The target is a HigB family toxin from a type II toxin-antitoxin system in Cyanophyceae, and the binder is a nanobody.

Target sequence: MHLISICNLREDAAKYPDLKKEIEDWHITVKKAEWQNLEDVRKISRDAEAVGNFTVFNIKGNDYPLIVGINYETKEVHYKYLLTYAEYNK

Starting nanobody: QVQLQESGGGLVQPGGSLRLSCAASGSIASYLIWGWYRQAPGKQREQVATIVDVDGSEYADSVKGRFTISRDNAKNTVYLQMNSLKPEDTAVYYCNAFKFRRGGKASRSWGQGTQVTVSS

This is the structural model for those sequences.
């Protein structure tokens, strides 16, 4: 798969020093992946969830929701948002 | 658990406008993604609009430029402003909230739906 907006993802991840390695490891996984559907995604990232047109990954356990759009026909993964669980684990 | 209640549906003429509201009750909303979905008779439920907590929004192509999703965190309410309504927009509209629970499991909450009918 081809990750679109990796530079923005790296910039957003740089705010969290413990996240850099996890994001680069995730990017390597995406580059090697040949996902055709959500079932293929969940074989690698078991907690991945489809929400509307988004796919949500849990990075570093439950600490960082990573929200993307996946185009399975063009083999593209579009980075959208990187969040923290602190915003909704109140 | 959060409970969702939609309101603002009704009968409207083509070209008209409606504003749907989705009020959350129960625990303070700490949900990641909020959305509006619709289901017309004989069709599958489809995404209309979604909003992420940091004000990111996405729309179905069929509603882009006509519908606007918004969120009021203080009121724990999500809105769908629907302008330039067409007969094809006739459906039951549902509010949805998504988060990961403790342990990484998905949690999805649905409202009961509100009917929107666009007819002359």
């Amino acid at each position: 798969m081809h990750l679109i907006s990796i530079c923005n993802l790296r910039e957003d991840a740089a705010k969290y020093p413990d996240l850099k390695k996890e994001i680069e490891d995730w990017h390597i996984t995406v580059k090697k992946a040949e996902w055709q559907n959500l079932e293929d995604v969940r074989k690698i990232s078991r907690d991945a969830e489809a929400v509307g047109n988004f796919t949500v990954f849990n990075i570093k356990g439950n600490d960082y929701p990573l929200i993307v759009g996946i185009n399975y026909e063009t083999k593209e993964v579009h980075y959208k948002y990187l969040l923290t669980y602190a915003e909704y684990n109140k | 658990q959060v409970q969702l209640q939609e309101s603002g549906g009704g009968l409207v003429q083509p070209g008209g406008s409606l504003r749907l509201s989705c009020a959350a009750s129960g625990s303070i909303a700490s949900y990641l993604i909020w959305g509006w979905y619709r289901q017309a008779p004989g069709k599958q439920r489809e995404q209309v609009a979604t909003i992420v907590d940091v004000d990111g929004s996405e729309y179905a192509d069929s509603v882009k430029g006509r519908f606007t999703i918004s969120r009021d965190n203080a009121k724990n309410t999500v809105y769908l402003q629907m302008n330039s309504l067409k007969p094809e927009d006739t459906a039951v509209y549902y509010c949805n909230a998504f988060k990961f629970r403790r342990g990484g499991k998905a949690s999805r909450s649905w409202g009961q739906g509100t009917q929107v009918t666009v007819s002359s």

The site spans target strands carrying E49, V51, F54, V56, I67 and Y81, loops around G52 and N62, and a helix bearing Y85 and Y88. Numbering runs sequentially along each chain, not by an antibody scheme. Every structure and outcome here is computed, with nothing measured in an assay. Each mutant is compared with the parent, the best design so far.

What does V52G do? In the binder's CDR2, V52 rests against target F54, I67 and Y81.

Result: The predicted effect is strongly negative, with no reliable binding pose. Glycine probably leaves this hydrophobic patch uncovered and loosens the loop.

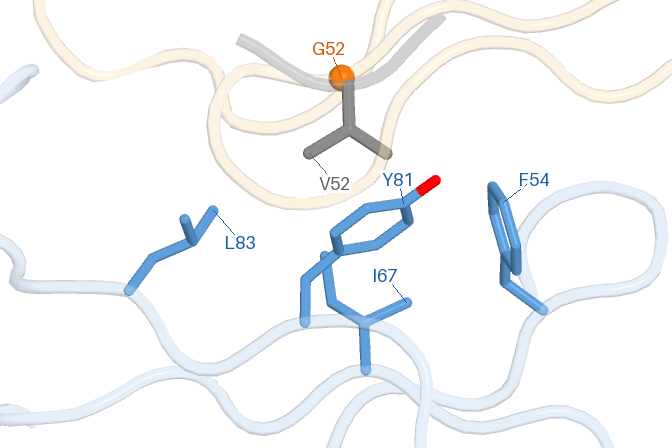
V52G overlaid on the parent's pose near target F54, I67, Y81 and L83, with the old side chain gray, the new orange and target residues blue. Only one of the repeated predictions is pictured each time, with dashes for its possible hydrogen bonds; a bond that most other predictions lack is treated as absent in the text.

How about S57N+F98P? CDR2's S57 grazes target Y81, while CDR3's F98 lies on target E49, V51 and V56.

Result: Again the predicted effect is strongly negative and the pose uncertain. Proline removes an aromatic ring and constrains the backbone, though this pair cannot assign blame.

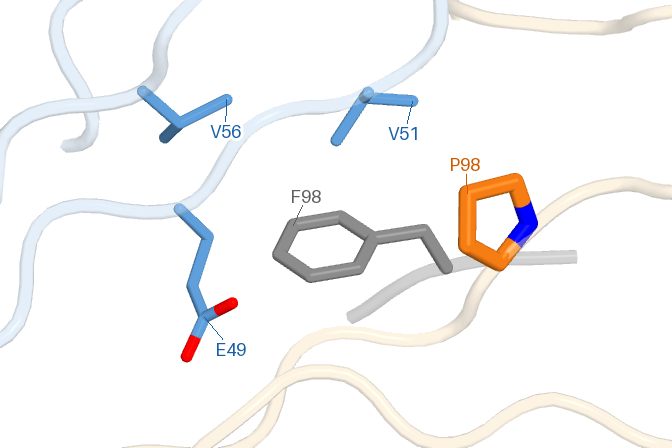
F98P beside target E49, V51 and V56.

What happens with F100Y+R101Y in CDR3? F100 contacts target E49, V56, N58 and Y85, and R101 only brushes target N62.

Result: The predicted effect is neutral. Y100 keeps those neighbours and adds hydrogen bonds to the target backbone, and Y101's backbone bonds to target N62. The new bonds may merely repay the cost of displacing water.

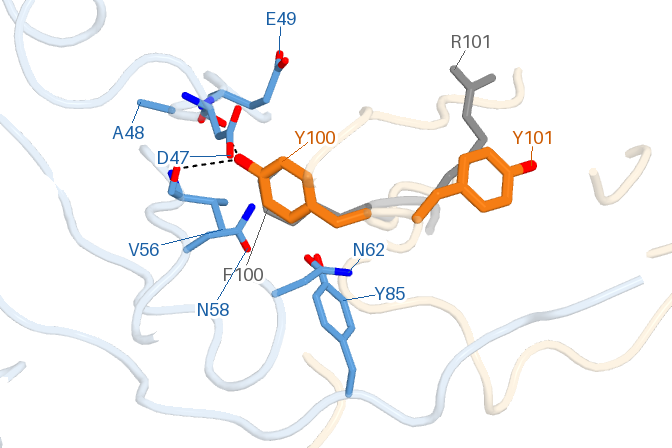
F100Y+R101Y with target E49, V56, N58, N62 and Y85.

And R102L+G103F? Both original CDR3 residues make only glancing contact with target N62.

Result: This pair has a negative predicted effect. L102 skims target Y85, E87 and N89, and F103 finds no lasting partner. Two hydrophobic groups are probably left exposed, at the price of a charge and a flexible glycine.

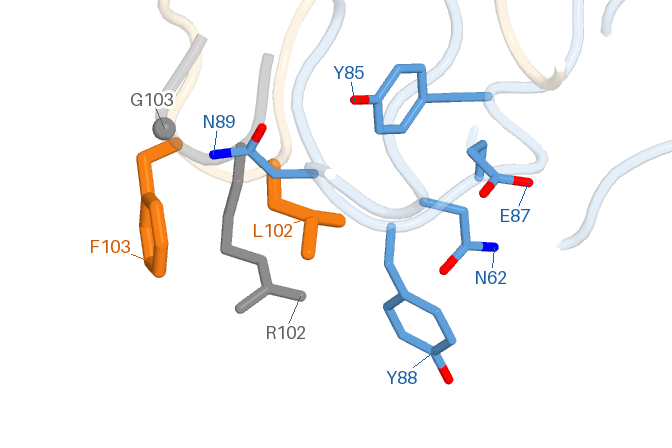
R102L+G103F near target N62, Y85, E87 and N89.

What does F100W+G104K change? F100 sits on target E49, V56, N58 and Y85, while G104, also in CDR3, brushes target D47, N58 and N62.

Result: The prediction hardly moves. W100 reaches target P65 and Y88 and hydrogen-bonds to N58, while K104 just grazes target N62. Binder I33 and F98 each lose a contact, possibly offsetting the larger ring.

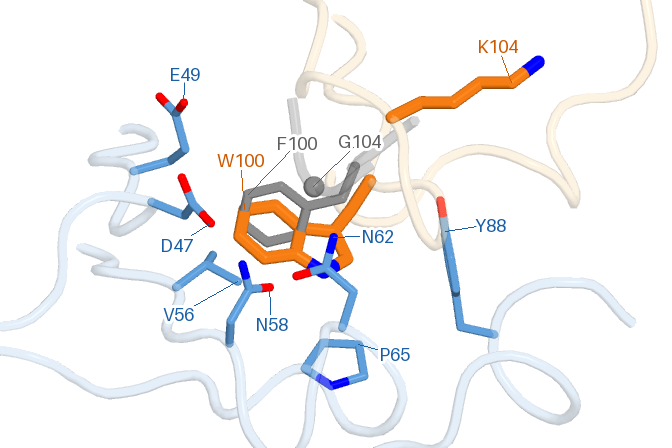
F100W+G104K among target E49, V56, N58, N62, P65 and Y88.

What about D53A? This CDR2 aspartate has no consistent contact with the target.

Result: The predicted effect is positive, and this mutant becomes the parent. A53 settles against target Y88. A methyl group likely suits that aromatic surface better than a carboxylate, which may also be repelled by target E87.

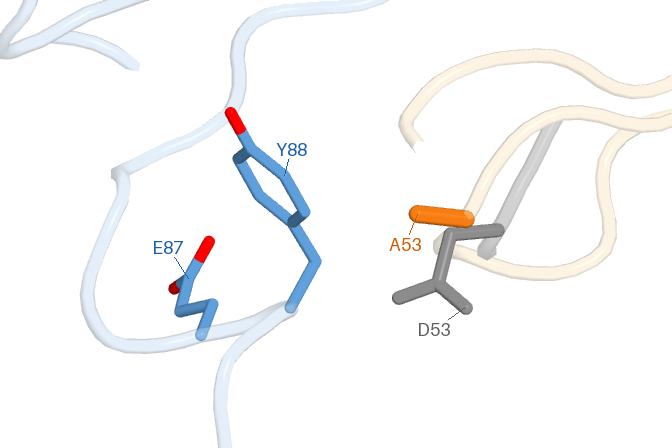
D53A next to target E87 and Y88.

How does S30T+E58Y fare? CDR1's S30 lightly touches target Y88 and N89, and CDR2's E58 leans on target F54.

Result: Here the predicted effect is negative. T30 stays peripheral, while Y58 contacts target F54 and hydrogen-bonds to Y81. Binder Q47 loses its bond to the backbone of target N53, but the contacts give no clear explanation.

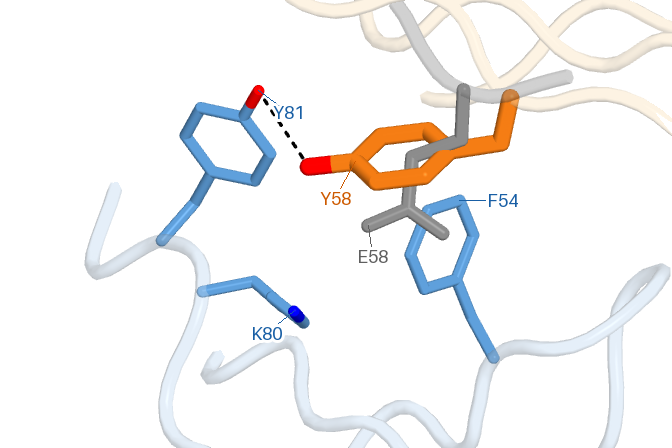
E58Y with target F54, K80 and Y81.

What comes of Y31K+I33N in CDR1? Y31 grazes target Y88, and I33 covers target V51 and I67.

Result: A strongly negative effect is predicted, and no dependable pose emerges. A polar amide facing two hydrophobic side chains is the likelier cause, though Y31K may contribute.

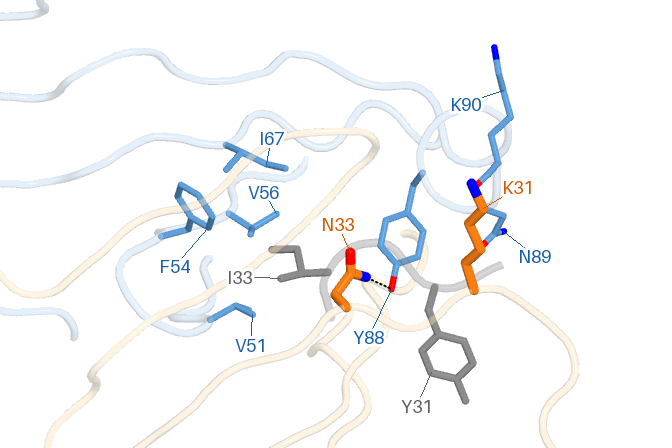
Y31K+I33N near target V51, F54, I67 and Y88.

What does L32E do? CDR1's L32 nestles among target P65, I67, L83 and Y88.

Result: The predicted effect is negative. Of those four partners, E32 keeps only Y88. This largely nonpolar pocket probably cannot compensate a buried charge.

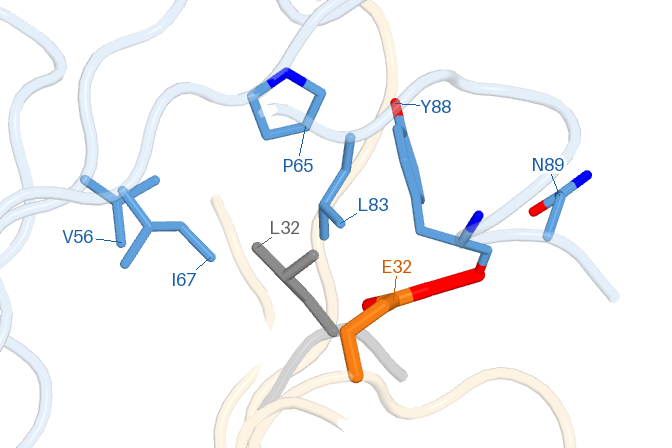
L32E beside target P65, I67, L83 and Y88.

And A106S? In CDR3, A106 lies against target E49.

Result: The replacement is neutral in the prediction. S106 holds the same contact, suggesting that either small side chain fits.

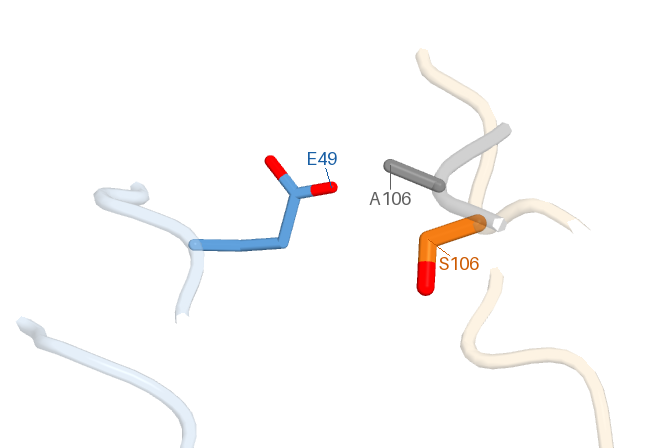
A106S next to target E49.

What happens with F98V+R108S? F98 rests on target E49 and V51. CDR3's R108, though close to the like charge of target R42, forms a salt bridge with E49 and a hydrogen bond to the A50 backbone.

Result: Together they have a strongly negative predicted effect. V98 retains only target V51, and S108 makes no stable contact. Both shorter side chains give up target E49, so either or both could be responsible.

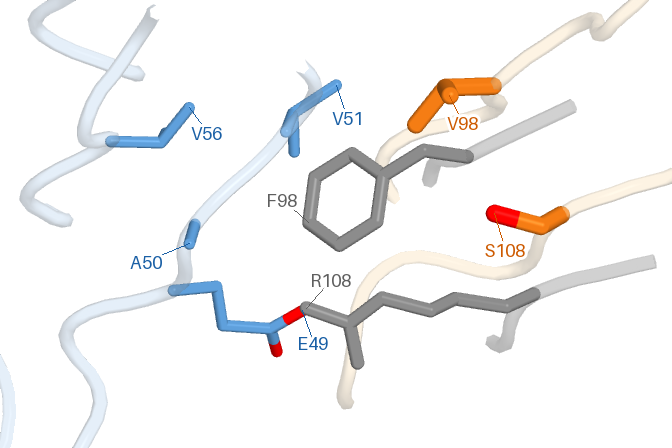
F98V+R108S with target E49, A50, V51 and V56.

What does F100L do alone? In the current parent, F100 contacts target E49, V56 and N58.

Result: There is no clear predicted change, so the parent stays. L100 keeps target N58 and picks up N62, P65 and Y88, while binder R102 gains a salt bridge to target D63. An aromatic ring appears optional here.

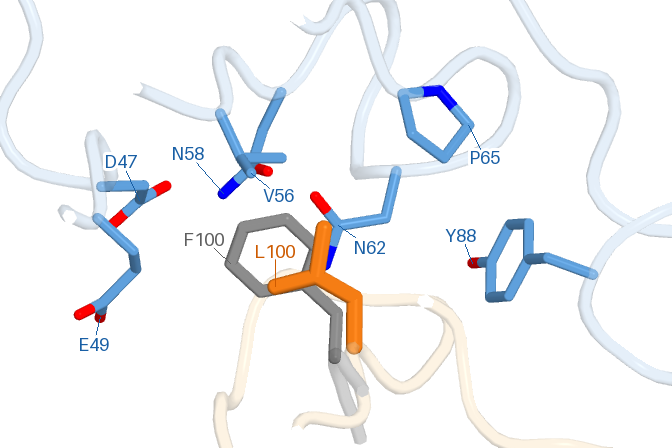
F100L among target E49, V56, N58, N62, P65 and Y88.

How about S57T+R108T? S57 skims target Y81, and R108 bonds to target E49 and the A50 backbone.

Result: The predicted effect comes out negative. T57 behaves much like serine, T108 loses hold of the target, and CDR2's contacts shift. The missing arginine bonds are the probable cause, although neither replacement is tested alone.

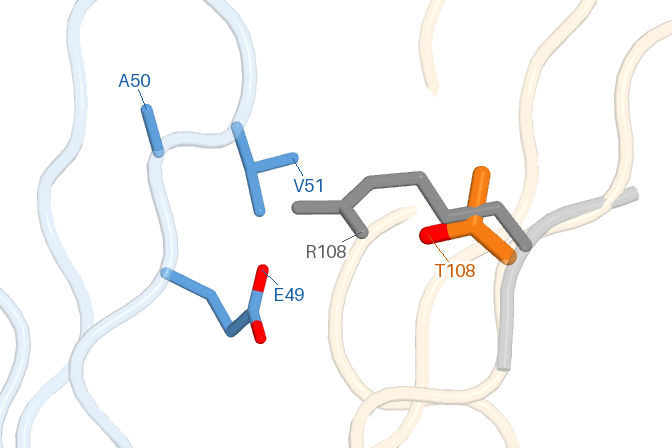
R108T near target E49, A50 and V51.

What does R101K change? The backbone of binder R101 hydrogen-bonds to target N62.

Result: Its predicted effect is neutral. K101 only brushes that residue, so neither the bond nor the arginine side chain seems essential.

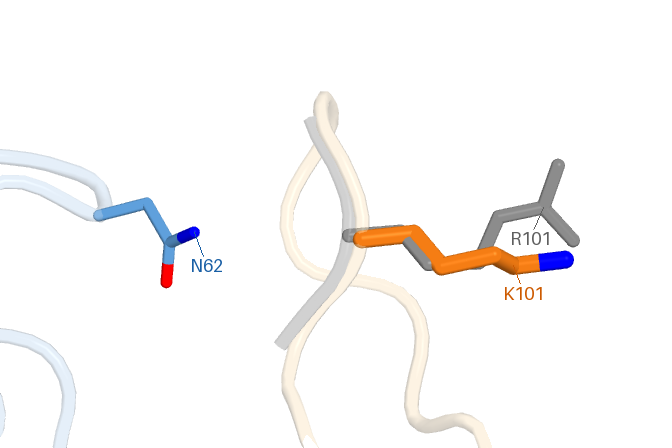
R101K beside target N62.

And G104S? Binder G104 makes light contact with target D47, N58 and N62.

Result: The mutant is predicted to be level with its parent. S104 hydrogen-bonds to target D47 and N58, but such bonds may be worth little where water competes for them.

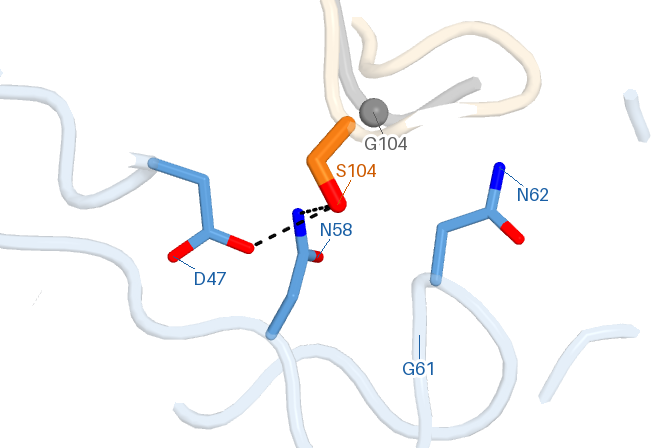
G104S with target D47, N58, G61 and N62.

What comes of F98M? The binder's phenylalanine lies across target E49 and V51.

Result: A negative effect is predicted. M98 touches the same pair, yet the pose shifts and binder L32 loses target P65, I67 and L83. The flat, rigid ring may seat the nanobody in a way a flexible chain cannot.

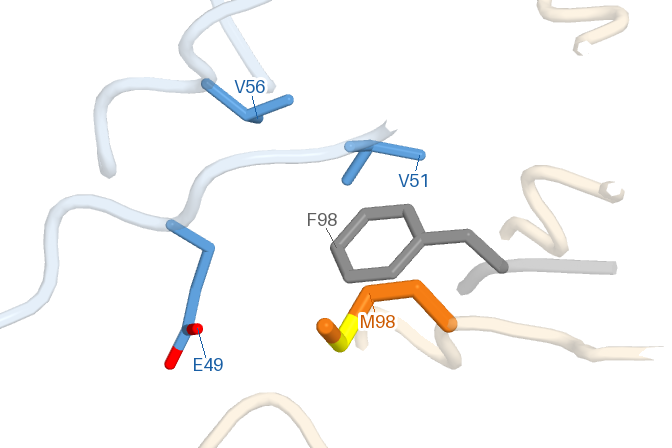
F98M beside target E49, V51 and V56.

What about V54N+F100L? CDR2's V54 touches target Y81 and L83, and F100 touches target E49, V56 and N58.

Result: The predicted effect is positive, and both replacements enter the parent. N54 keeps target L83, and L100 meets target N62, P65 and Y88. Binder V52 gains target L83, I33 gains target F54, and E58 hydrogen-bonds to target Y81. Since F100L alone was neutral, the benefit likely comes from V54N or the combination, perhaps by letting CDR2 settle differently.

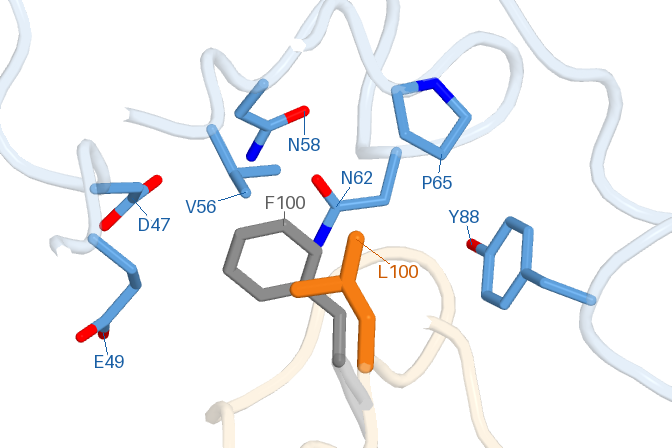
F100L with target E49, V56, N62, P65 and Y88.

How does S57P+R102K fare? S57 grazes target Y81, while R102 now rests on target Y85 and forms a salt bridge with D63.

Result: For this pair the predicted effect is strongly negative. K102 keeps target Y85 but not D63, and P57 has no stable contact. Binder V52 and N54 lose target L83, and A53 loses target Y88. Proline may distort CDR2, and the lost bridge may add to the cost.

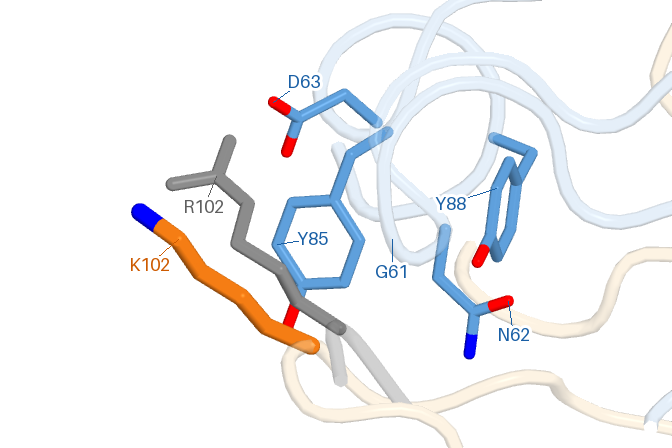
R102K near target N62, D63, Y85 and Y88.

What does F98P do by itself? F98 still covers target E49 and V51.

Result: The predicted effect is strongly negative, leaving no trustworthy pose. Proline alone is enough, probably because it both removes the ring and disrupts the backbone at the base of CDR3.

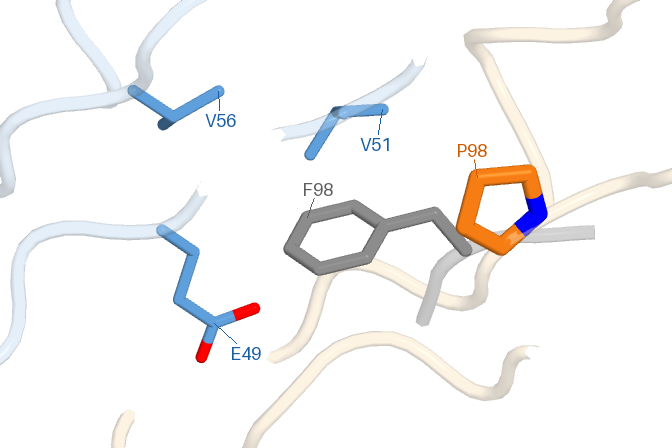
F98P against target E49, V51 and V56.

The best design overall carries D53A+V54N+F100L. It is predicted to be far better than the start, with a confidently modelled interface.

Final nanobody: QVQLQESGGGLVQPGGSLRLSCAASGSIASYLIWGWYRQAPGKQREQVATIVANDGSEYADSVKGRFTISRDNAKNTVYLQMNSLKPEDTAVYYCNAFKLRRGGKASRSWGQGTQVTVSS

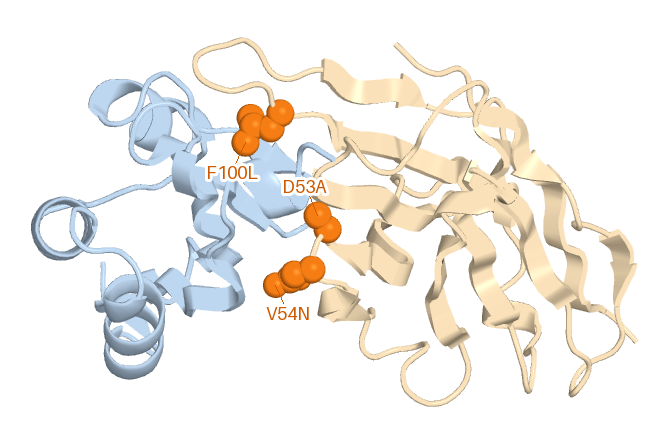
The final complex, with the target pale blue, the binder pale orange and side chains that differ from the start as orange spheres.

So what does this target want? The predictions favor hydrophobic cover of its V51, F54, P65, I67, Y81 and L83, supplied by binder L32, I33 and V52. Phenylalanine at binder position 98, over target E49 and V51, beats every alternative tried. Small, uncharged A53 suits target Y88, and N54 is favored alongside L100.

Around that core, the predictions favor keeping arginine at binder positions 108 and 102, facing target E49 and D63, though both were changed only in pairs. Framework Y37 and Q47 bond to the backbone of target G52 and N53 but are untested. Binder position 100 accepts several large hydrophobic or aromatic side chains, and 101, 104 and 106 tolerate the replacements tried.

The predictions disfavor charged or polar groups in the hydrophobic core, glycine at binder position 52, proline at 98 and possibly 57, and hydrophobic bulk at the exposed tip of CDR3. Extra hydrogen bonds at the rim bring no predicted gain on their own.